# A nanobody against the helical face of ribonuclease VapC

The surface covered by this nanobody lay on ribonuclease VapC from Nitrospirales, whose sequence here may represent a single domain. It was formed mostly by helices and combined aromatic and aliphatic side chains with acidic residues and accessible backbone groups.

Target sequence: MNRPFLIDSDVLIDYLKGFDLACDLMETHIDRIGLSVITIAEIRAGIKGREEEQAFEQFLSAIPHYDVTRTIAEMGGDWVRQFGRSHGVEIPDALIAATAATHNLELKTLNTKHYPMIKDLAQAYQKS

Starting nanobody: EVQLVESGGGLVQTGGSLRLSCTASGSPLSLHTMGWYRQVPGTQYELVAGIRLFSSPKYEDSVKGRFTISRDNAKNTLYLQMNSLKPEDTGMYYCAGKEFLRRPPSWGQGTQVTVSS

Structure prediction before any mutation:
């Protein structure tokens, strides 16, 4: 069984804007995609009106969401202690990484430098 | 499930204008990625113009500056204003729409545009 995907904000934004490679990734693997609630918060912070809100809610209704549990919070906090000074890791990315680790999800992101705790992480696609 | 009906095609001379309409029922167009596609017989479908909620409209290079895609949410209708028509624009024009993550798009039955020299 293939690991489910955890879609990071940068990939999701590309998808919402219709960028071809993000659309290919998301639509080819529709049964494998899911979001951290951290990513949901980041997208909602940028919503500009009722139409965008309705479209995003319809999108959310079609896929799994992953909550930040105490275990995920503790793991993320530990990674901020470990990588905060050396790699600039902040709480949101650490929580996303901890979500991926806890649920055995394959993180899909373009910003691999934000995730030093994830071994062998490759960019989801190259935009150039 | 959305149903799409195109209208507004016809015969027009080079340099003329047509306005295509695509009326939707069953779902609001504002929740769809919408596009106009065309096919010259014996060729693949090509995207002519697209409109998507989170980004600006997109146009195929050969129609930029001549064609304008728009929508009227109150009438649940998508439009393609086609100006400065050329014989190369002749073809069957289709309206297509897709909700986010919904795999097969919905297509209209098409409307013929014929541009005479």
């Amino acid at each position: 069984m293939n690991r489910p995907f955890l879609i990071d904000s940068d990939v999701l934004i590309d998808y919402l804007k219709g960028f071809d490679l993000a659309c290919d990734l998301m639509e080819t693997h529709i049964d494998r995609i899911g979001l951290s609630v951290i990513t949901i918060a980041e997208i909602r912070a940028g919503i500009k009106g009722r139409e965008e809100e309705q479209a995003f809610e319809q999108f959310l209704s079609a896929i799994p969401h992953y909550d930040v549990t105490r275990t995920i919070a503790e793991m993320g906090g530990d990674w901020v202690r470990q990588f905060g000074r050396s790699h600039g890791v902040e709480i949101p990315d650490a929580l996303i990484a901890a979500t991926a680790a806890t649920h055995n999800l394959e993180l899909k992101t373009l910003n691999t430098k934000h995730y030093p705790m994830i071994k062998d992480l490759a960019q989801a696609y190259q935009k150039s | 499930e959305v149903q799409l009906v195109e209208s507004g095609g016809g015969l027009v001379q080079t340099g003329g204008s047509l306005r295509l309409s695509c009326t939707a029922s069953g779902s609001p167009l504002s929740l769809h990625t919408m596009g106009w596609y065309r096919q010259v017989p014996g060729t693949q479908y090509e995207l002519v113009a697209g409109i998507r909620l989170f980004s600006s409209p997109k146009y195929e290079d050969s129609v930029k500056g001549r064609f304008t895609i728009s929508r009227d949410n109150a009438k649940n209708t998508l439009y393609l204003q086609m100006n400065s028509l050329k014989p190369e624009d002749t073809g069957m024009y289709y309206c297509a729409g897709k909700e986010f993550l919904r795999r097969p798009p919905s297509w209209g039955q098409g409307t013929q545009v014929t541009v005479s020299s």

Residues are numbered sequentially along each chain, without an antibody numbering scheme. Nothing was measured in a laboratory: every structure and every effect was computed.

At the start, the binder's CDR2 loop hydrogen-bonded through R52 and S55 to the backbone of target Y15, L16 and K17. From CDR3, F100 and L101 rested against target Y15 and nearby hydrophobic residues, while K98 formed a salt bridge with target E27. All substitutions below were in the binder, each variant being built on the running best and compared with it.

## 1. K58L + R103K

K58 in CDR2 only grazed target K17 and G18, while R103 in CDR3 lay against target E27. With both replaced, predicted binding was weaker, and the starting design was kept. The variant could not be placed reliably on the target, so its contacts were unknown, and neither substitution could be blamed alone.

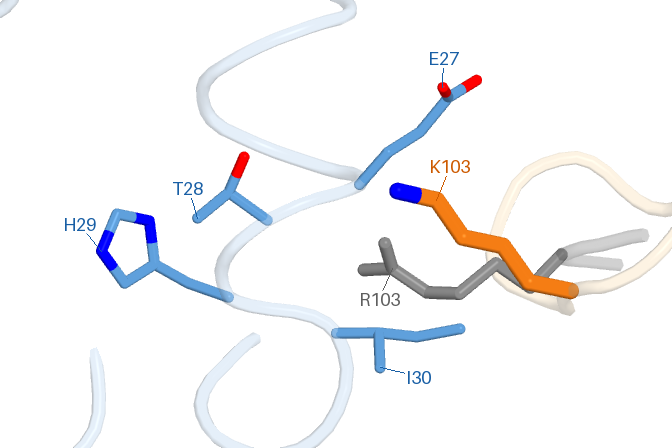
R103K is shown near target E27, T28, H29 and I30, with the old side chain in gray, the new one in orange and the target's residues in blue. Throughout, dashed lines are the polar contacts of just the one model drawn; a bond that most other predictions lack is treated as absent in the text.

## 2. S55Q

S55 in CDR2 touched target K17 and hydrogen-bonded to its backbone. The glutamine variant was predicted to bind worse and was set aside. No dependable pose emerged, which left open whether the longer side chain had disturbed that hydrogen bond or something else.

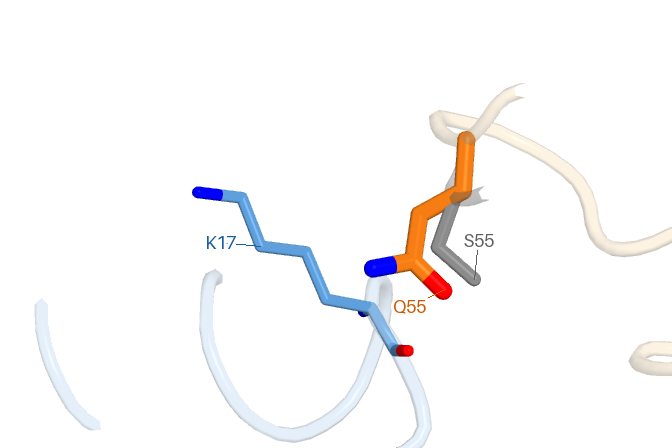
S55Q is shown beside target K17.

## 3. L29S

L29 in CDR1 had no consistent contact with the target. Predicted affinity increased with serine, and this variant became the running best. S29 merely brushed target Q58, too little to explain the gain. A small polar residue may have let the loop settle differently.

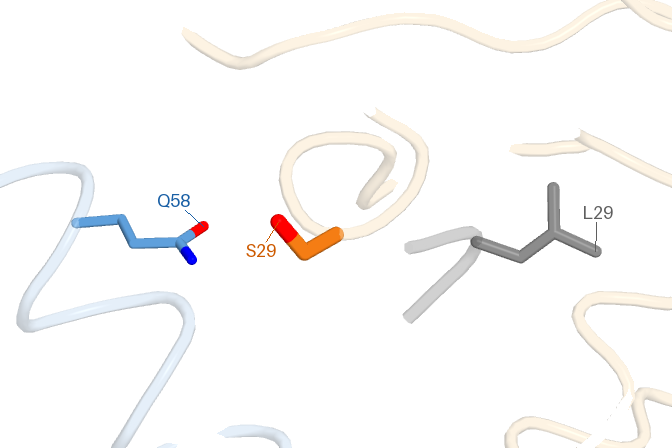
L29S is shown near target Q58, with the old binder superimposed on the new pose.

## 4. F54I

The ring of F54 in CDR2 rested against target L16 and E52. Isoleucine was predicted to destabilize the complex severely, so phenylalanine stayed. The variant had no well-defined position on the target. Since both residues are hydrophobic, the site probably depended on the reach and flat face of the ring, which a shorter, branched side chain could not supply.

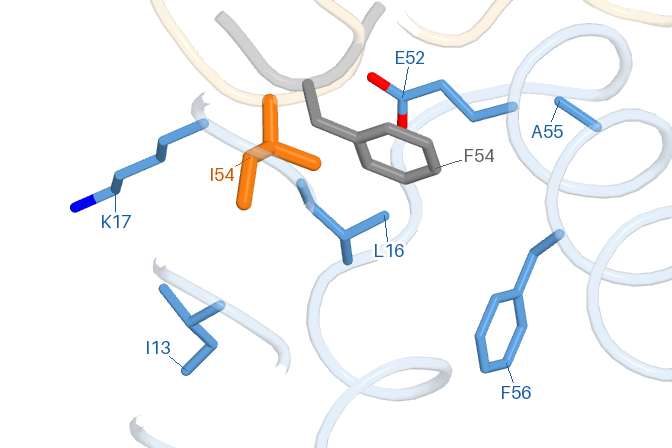
F54I is shown among target I13, L16, K17, E52, A55 and F56.

## 5. S55E

In the running best, S55 still hydrogen-bonded to the backbone of target K17. Glutamate left predicted binding about the same and was not adopted.

E55 lay against target K17 without that bond, and binder R52 lost its backbone bonds to target Y15 and L16 and its contact with K17. Meanwhile, binder H32 gained packing and a hydrogen bond with target Y15, and framework R71 formed a salt bridge with target E51. The gains plausibly offset the losses.

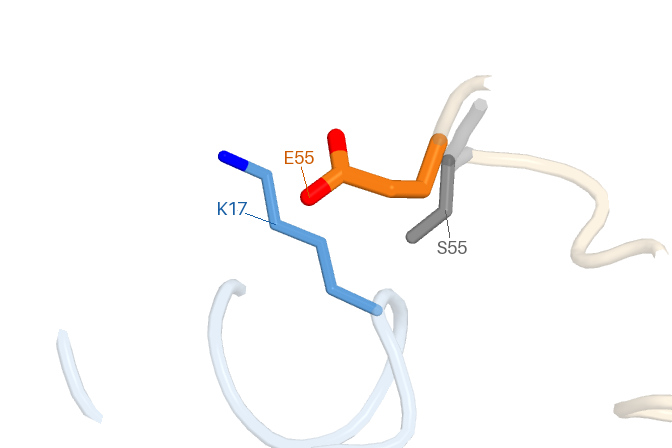
S55E is shown next to target K17.

## 6. H32L + L53V

H32 in CDR1 made only glancing contact with target Y15, and L53 in CDR2 leaned on target E51. The double variant was predicted to bind better, and both substitutions joined L29S in the running best.

L32 now packed against target Y15, while V53 met target E51, E52 and A55. Binder F54 reached target A55 and binder R71 paired with target E51, although binder F100 lost target L16. Leucine may have suited the tyrosine ring, and compact valine may have let CDR2 sit closer to the helix, but this variant could not separate their contributions.

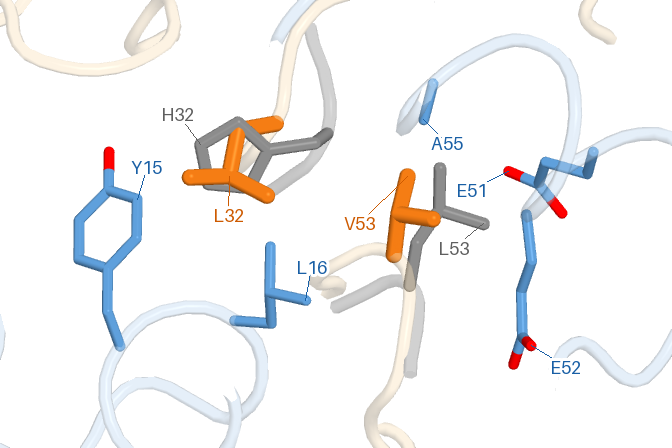
H32L + L53V is shown with target Y15, L16, E51, E52 and A55.

## 7. T33K

T33 in CDR1 made no lasting contact with the target. Predicted affinity decreased with lysine, and threonine was retained. K33 did not engage the target either, but binder R103 lost its salt bridges to target D24 and E27, while binder R102 came against E27. The long, charged side chain may have acted indirectly, by disturbing the neighboring loops.

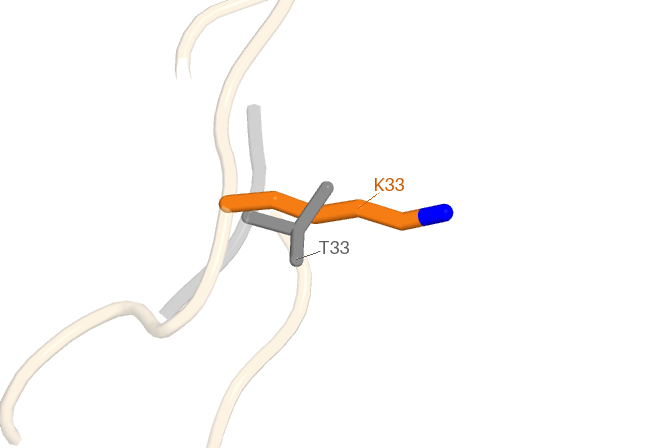
T33K is shown with no target residue close enough to draw.

## 8. R52V

R52 in CDR2 hydrogen-bonded to the backbone of target Y15 and L16 and lay along K17 and G18. With valine, predicted affinity was essentially unchanged, and the running best kept its arginine.

V52 touched only target K17, and binder S55 lost its hydrogen bond. New contacts from binder L32, N73 and L101, to target L16, E51 and I33 respectively, may have compensated in this particular design.

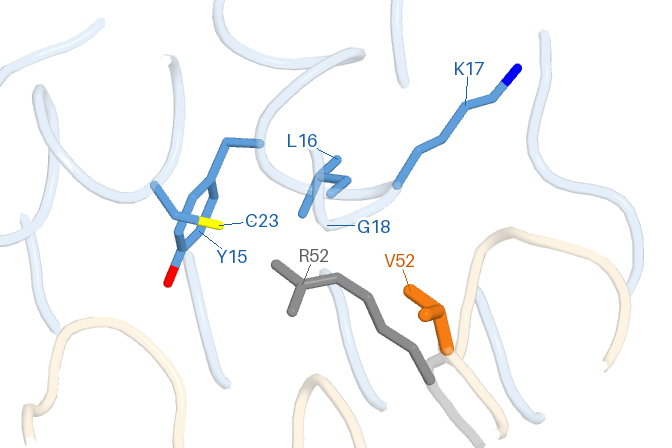
R52V is shown with target Y15, L16, K17, G18 and C23.

## 9. V53F + S55G

V53 sat against target E51, E52 and A55, while S55 bonded to the backbone of target K17. Together the substitutions were predicted neither to stabilize nor to destabilize the complex appreciably, and they were not carried forward.

F53 packed against target L16, E52 and F56, and the backbones of binder F53 and F54 both bonded to that of target L16. However, G55 had no regular partner, and binder R52 lost its hydrogen bonds to the target. CDR2 appeared to have traded one grip for a comparable one.

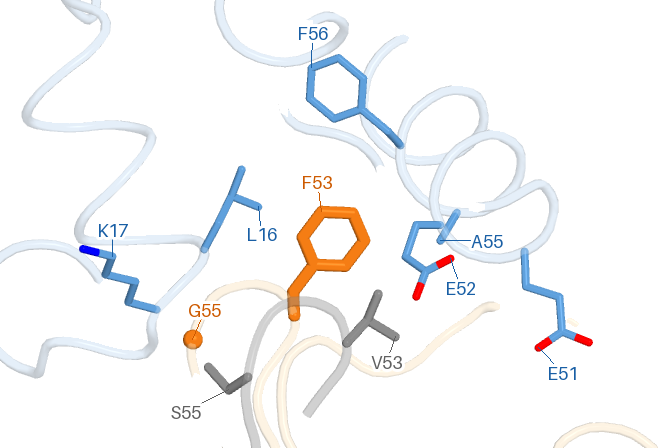
V53F + S55G is shown with target L16, K17, E51, E52, A55 and F56.

## 10. L32T

L32 in CDR1 rested on target Y15. Predicted binding was stronger with threonine, which replaced leucine in the running best.

T32 contacted target A55 instead, and binder F100 regained target L16. Some contacts disappeared, including binder F54 with target A55 and the salt bridge from binder R103 to target D24. The smaller side chain may have given F100 more room on the hydrophobic patch.

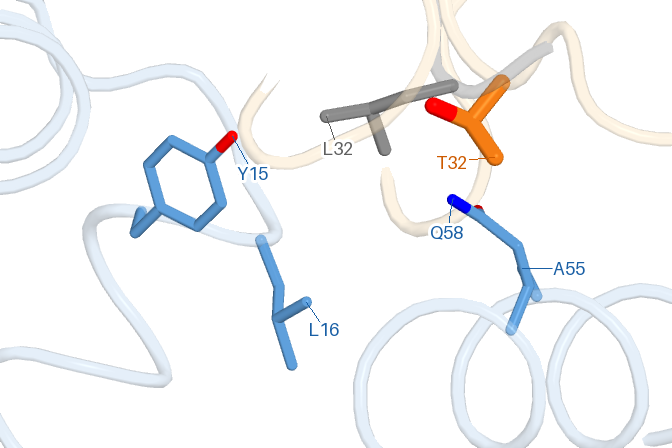
L32T is shown among target Y15, L16, A55 and Q58.

## 11. P28I

P28 in CDR1 had no persistent partner on the target. Isoleucine was predicted to stabilize the complex and was carried forward. I28 also stayed out of the interface, but the backbone of nearby binder S30 gained a hydrogen bond to target Q58. Proline restricts backbone geometry, so its removal may have freed the loop to make that bond.

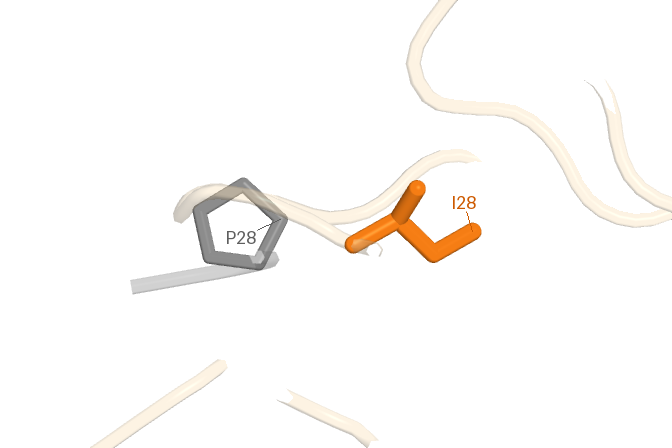
P28I is shown with the old binder superimposed on the new pose and no target residue near enough to draw.

## 12. L31F + T32L

In the running best, L31 made no sustained target contact, and its CDR1 neighbor T32 touched target A55. Predicted affinity decreased sharply with the pair of substitutions, and both were discarded.

F31 found no partner, while L32 returned to target Y15. Despite new packing elsewhere, binder S30 and E99 lost target Q58, and binder F100 lost target L16. This fitted the idea that leucine crowded F100, although a contribution from L31F could not be excluded.

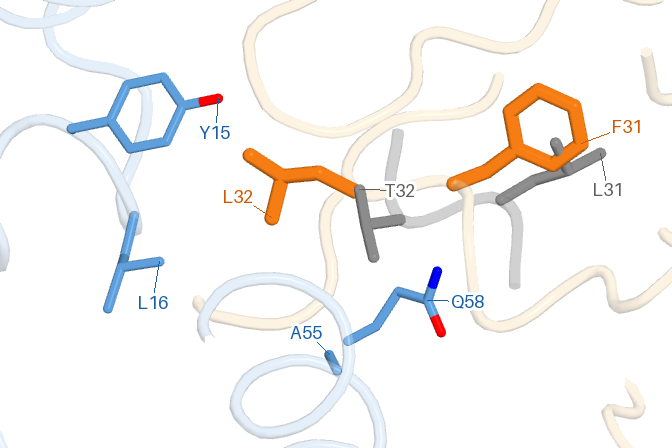
L31F + T32L is shown with target Y15, L16, A55 and Q58.

## 13. R52V

R52 still bonded to the backbone of target Y15 and L16, and now packed against L16 and G18. This time the valine variant was predicted to bind far worse, and arginine stayed.

V52 again touched only target K17, and binder S55 again lost its hydrogen bond. The extra packing seen in variant 8 did not appear, and the bond from binder S30 to target Q58 also broke. With L32T and P28I in place, the binder seemed to depend more on arginine holding the target backbone.

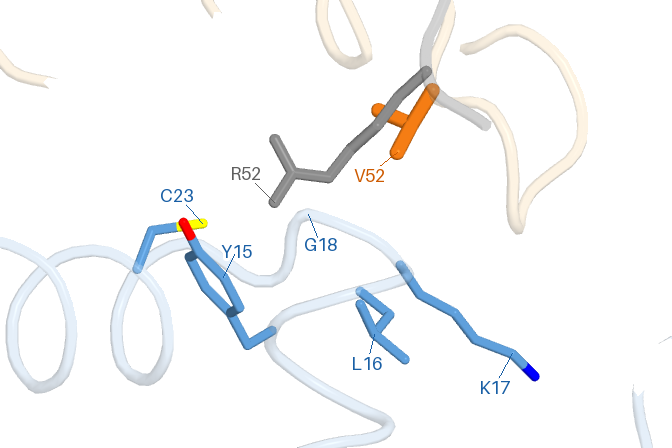
R52V is shown beside target Y15, L16, K17, G18 and C23.

## 14. T33K

T33, now next to a threonine at position 32, remained out of regular contact with the target. Predicted binding was much weaker with lysine, and the running best stood.

K33 again had no partner. Binder L101 gained target I30, but binder T32, R52 and E99 lost their packing against target A55, L16 and Q58 respectively. Losses across all three loops suggested that lysine upset their arrangement.

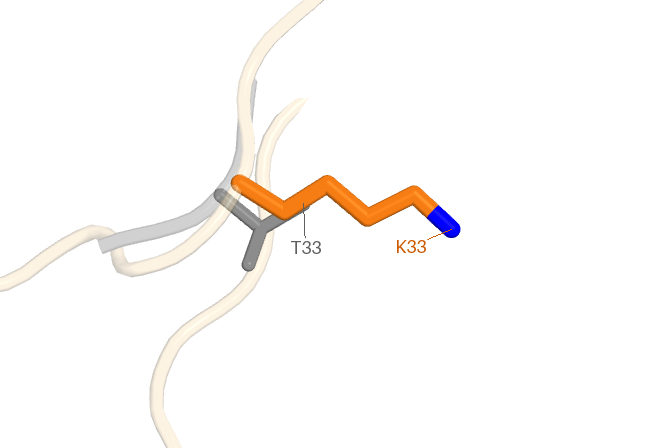
T33K is shown without target residues, none being close enough to draw.

## 15. P104V

P104 in CDR3 did not consistently touch the target. Valine made no appreciable difference to predicted affinity and was not kept. V104 made no steady contact either, and the rest of the interface was unchanged, so this proline probably did little to position the binding residues.

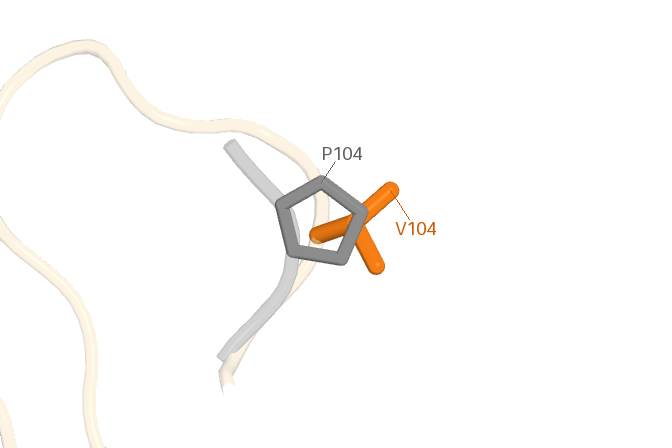
P104V is shown with no target residue in drawing range.

## 16. T32L + T33K

T32 lay against target A55, while T33 stood apart from the interface. The combination was predicted to destabilize the complex greatly and was rejected.

L32 packed against target Y15 and L16, and K33 remained unengaged. Other packing appeared, but binder S30 and E99 lost target Q58, and binder R52 no longer lay against target L16. Each new residue had separately fared worse than threonine, so both probably contributed.

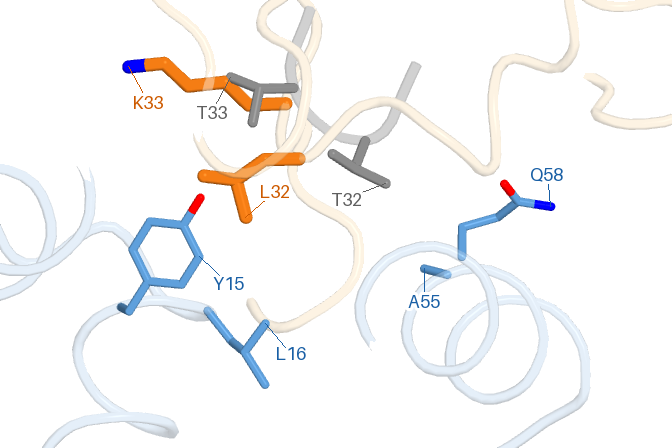
T32L + T33K is shown with target Y15, L16, A55 and Q58.

## The resulting design and the target's preferences

The best design overall was variant 11, which carried P28I + L29S + H32T + L53V. It was predicted to bind far better than the starting nanobody, with a confidently modelled interface.

Final sequence: EVQLVESGGGLVQTGGSLRLSCTASGSISSLTTMGWYRQVPGTQYELVAGIRVFSSPKYEDSVKGRFTISRDNAKNTLYLQMNSLKPEDTGMYYCAGKEFLRRPPSWGQGTQVTVSS

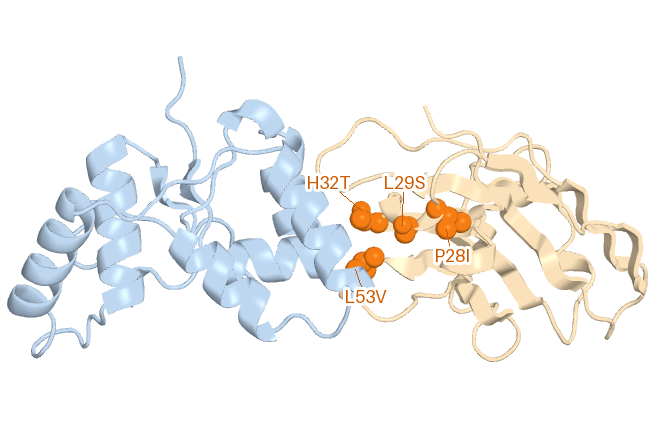
The whole final complex is shown with the target in pale blue, the binder in pale orange and the side chains that differ from the start as orange spheres.

The predictions favored a hydrophobic center, with binder F54, F100 and L101 together covering target Y15, L16, A55 and F59. Of these, only F54 was varied, and its aromatic ring was strongly preferred to isoleucine. Around that center, binder R52 and S55 hydrogen-bonded to the target backbone, while K98 and R71, neither of them varied, paired with target E27 and E51.

In the binder's CDR1, the predictions favored isoleucine over proline at 28, serine over leucine at 29 and a small threonine at 32, in a loop whose backbone reached target Q58. Compact valine fitted at 53, although its benefit was never isolated. The changes to avoid were lysine at 33, a return to leucine at 32, isoleucine at 54 and, once CDR1 had been remodelled, valine in place of arginine at 52. S55Q and K58L + R103K were also disfavored, though both were tried only on the starting design.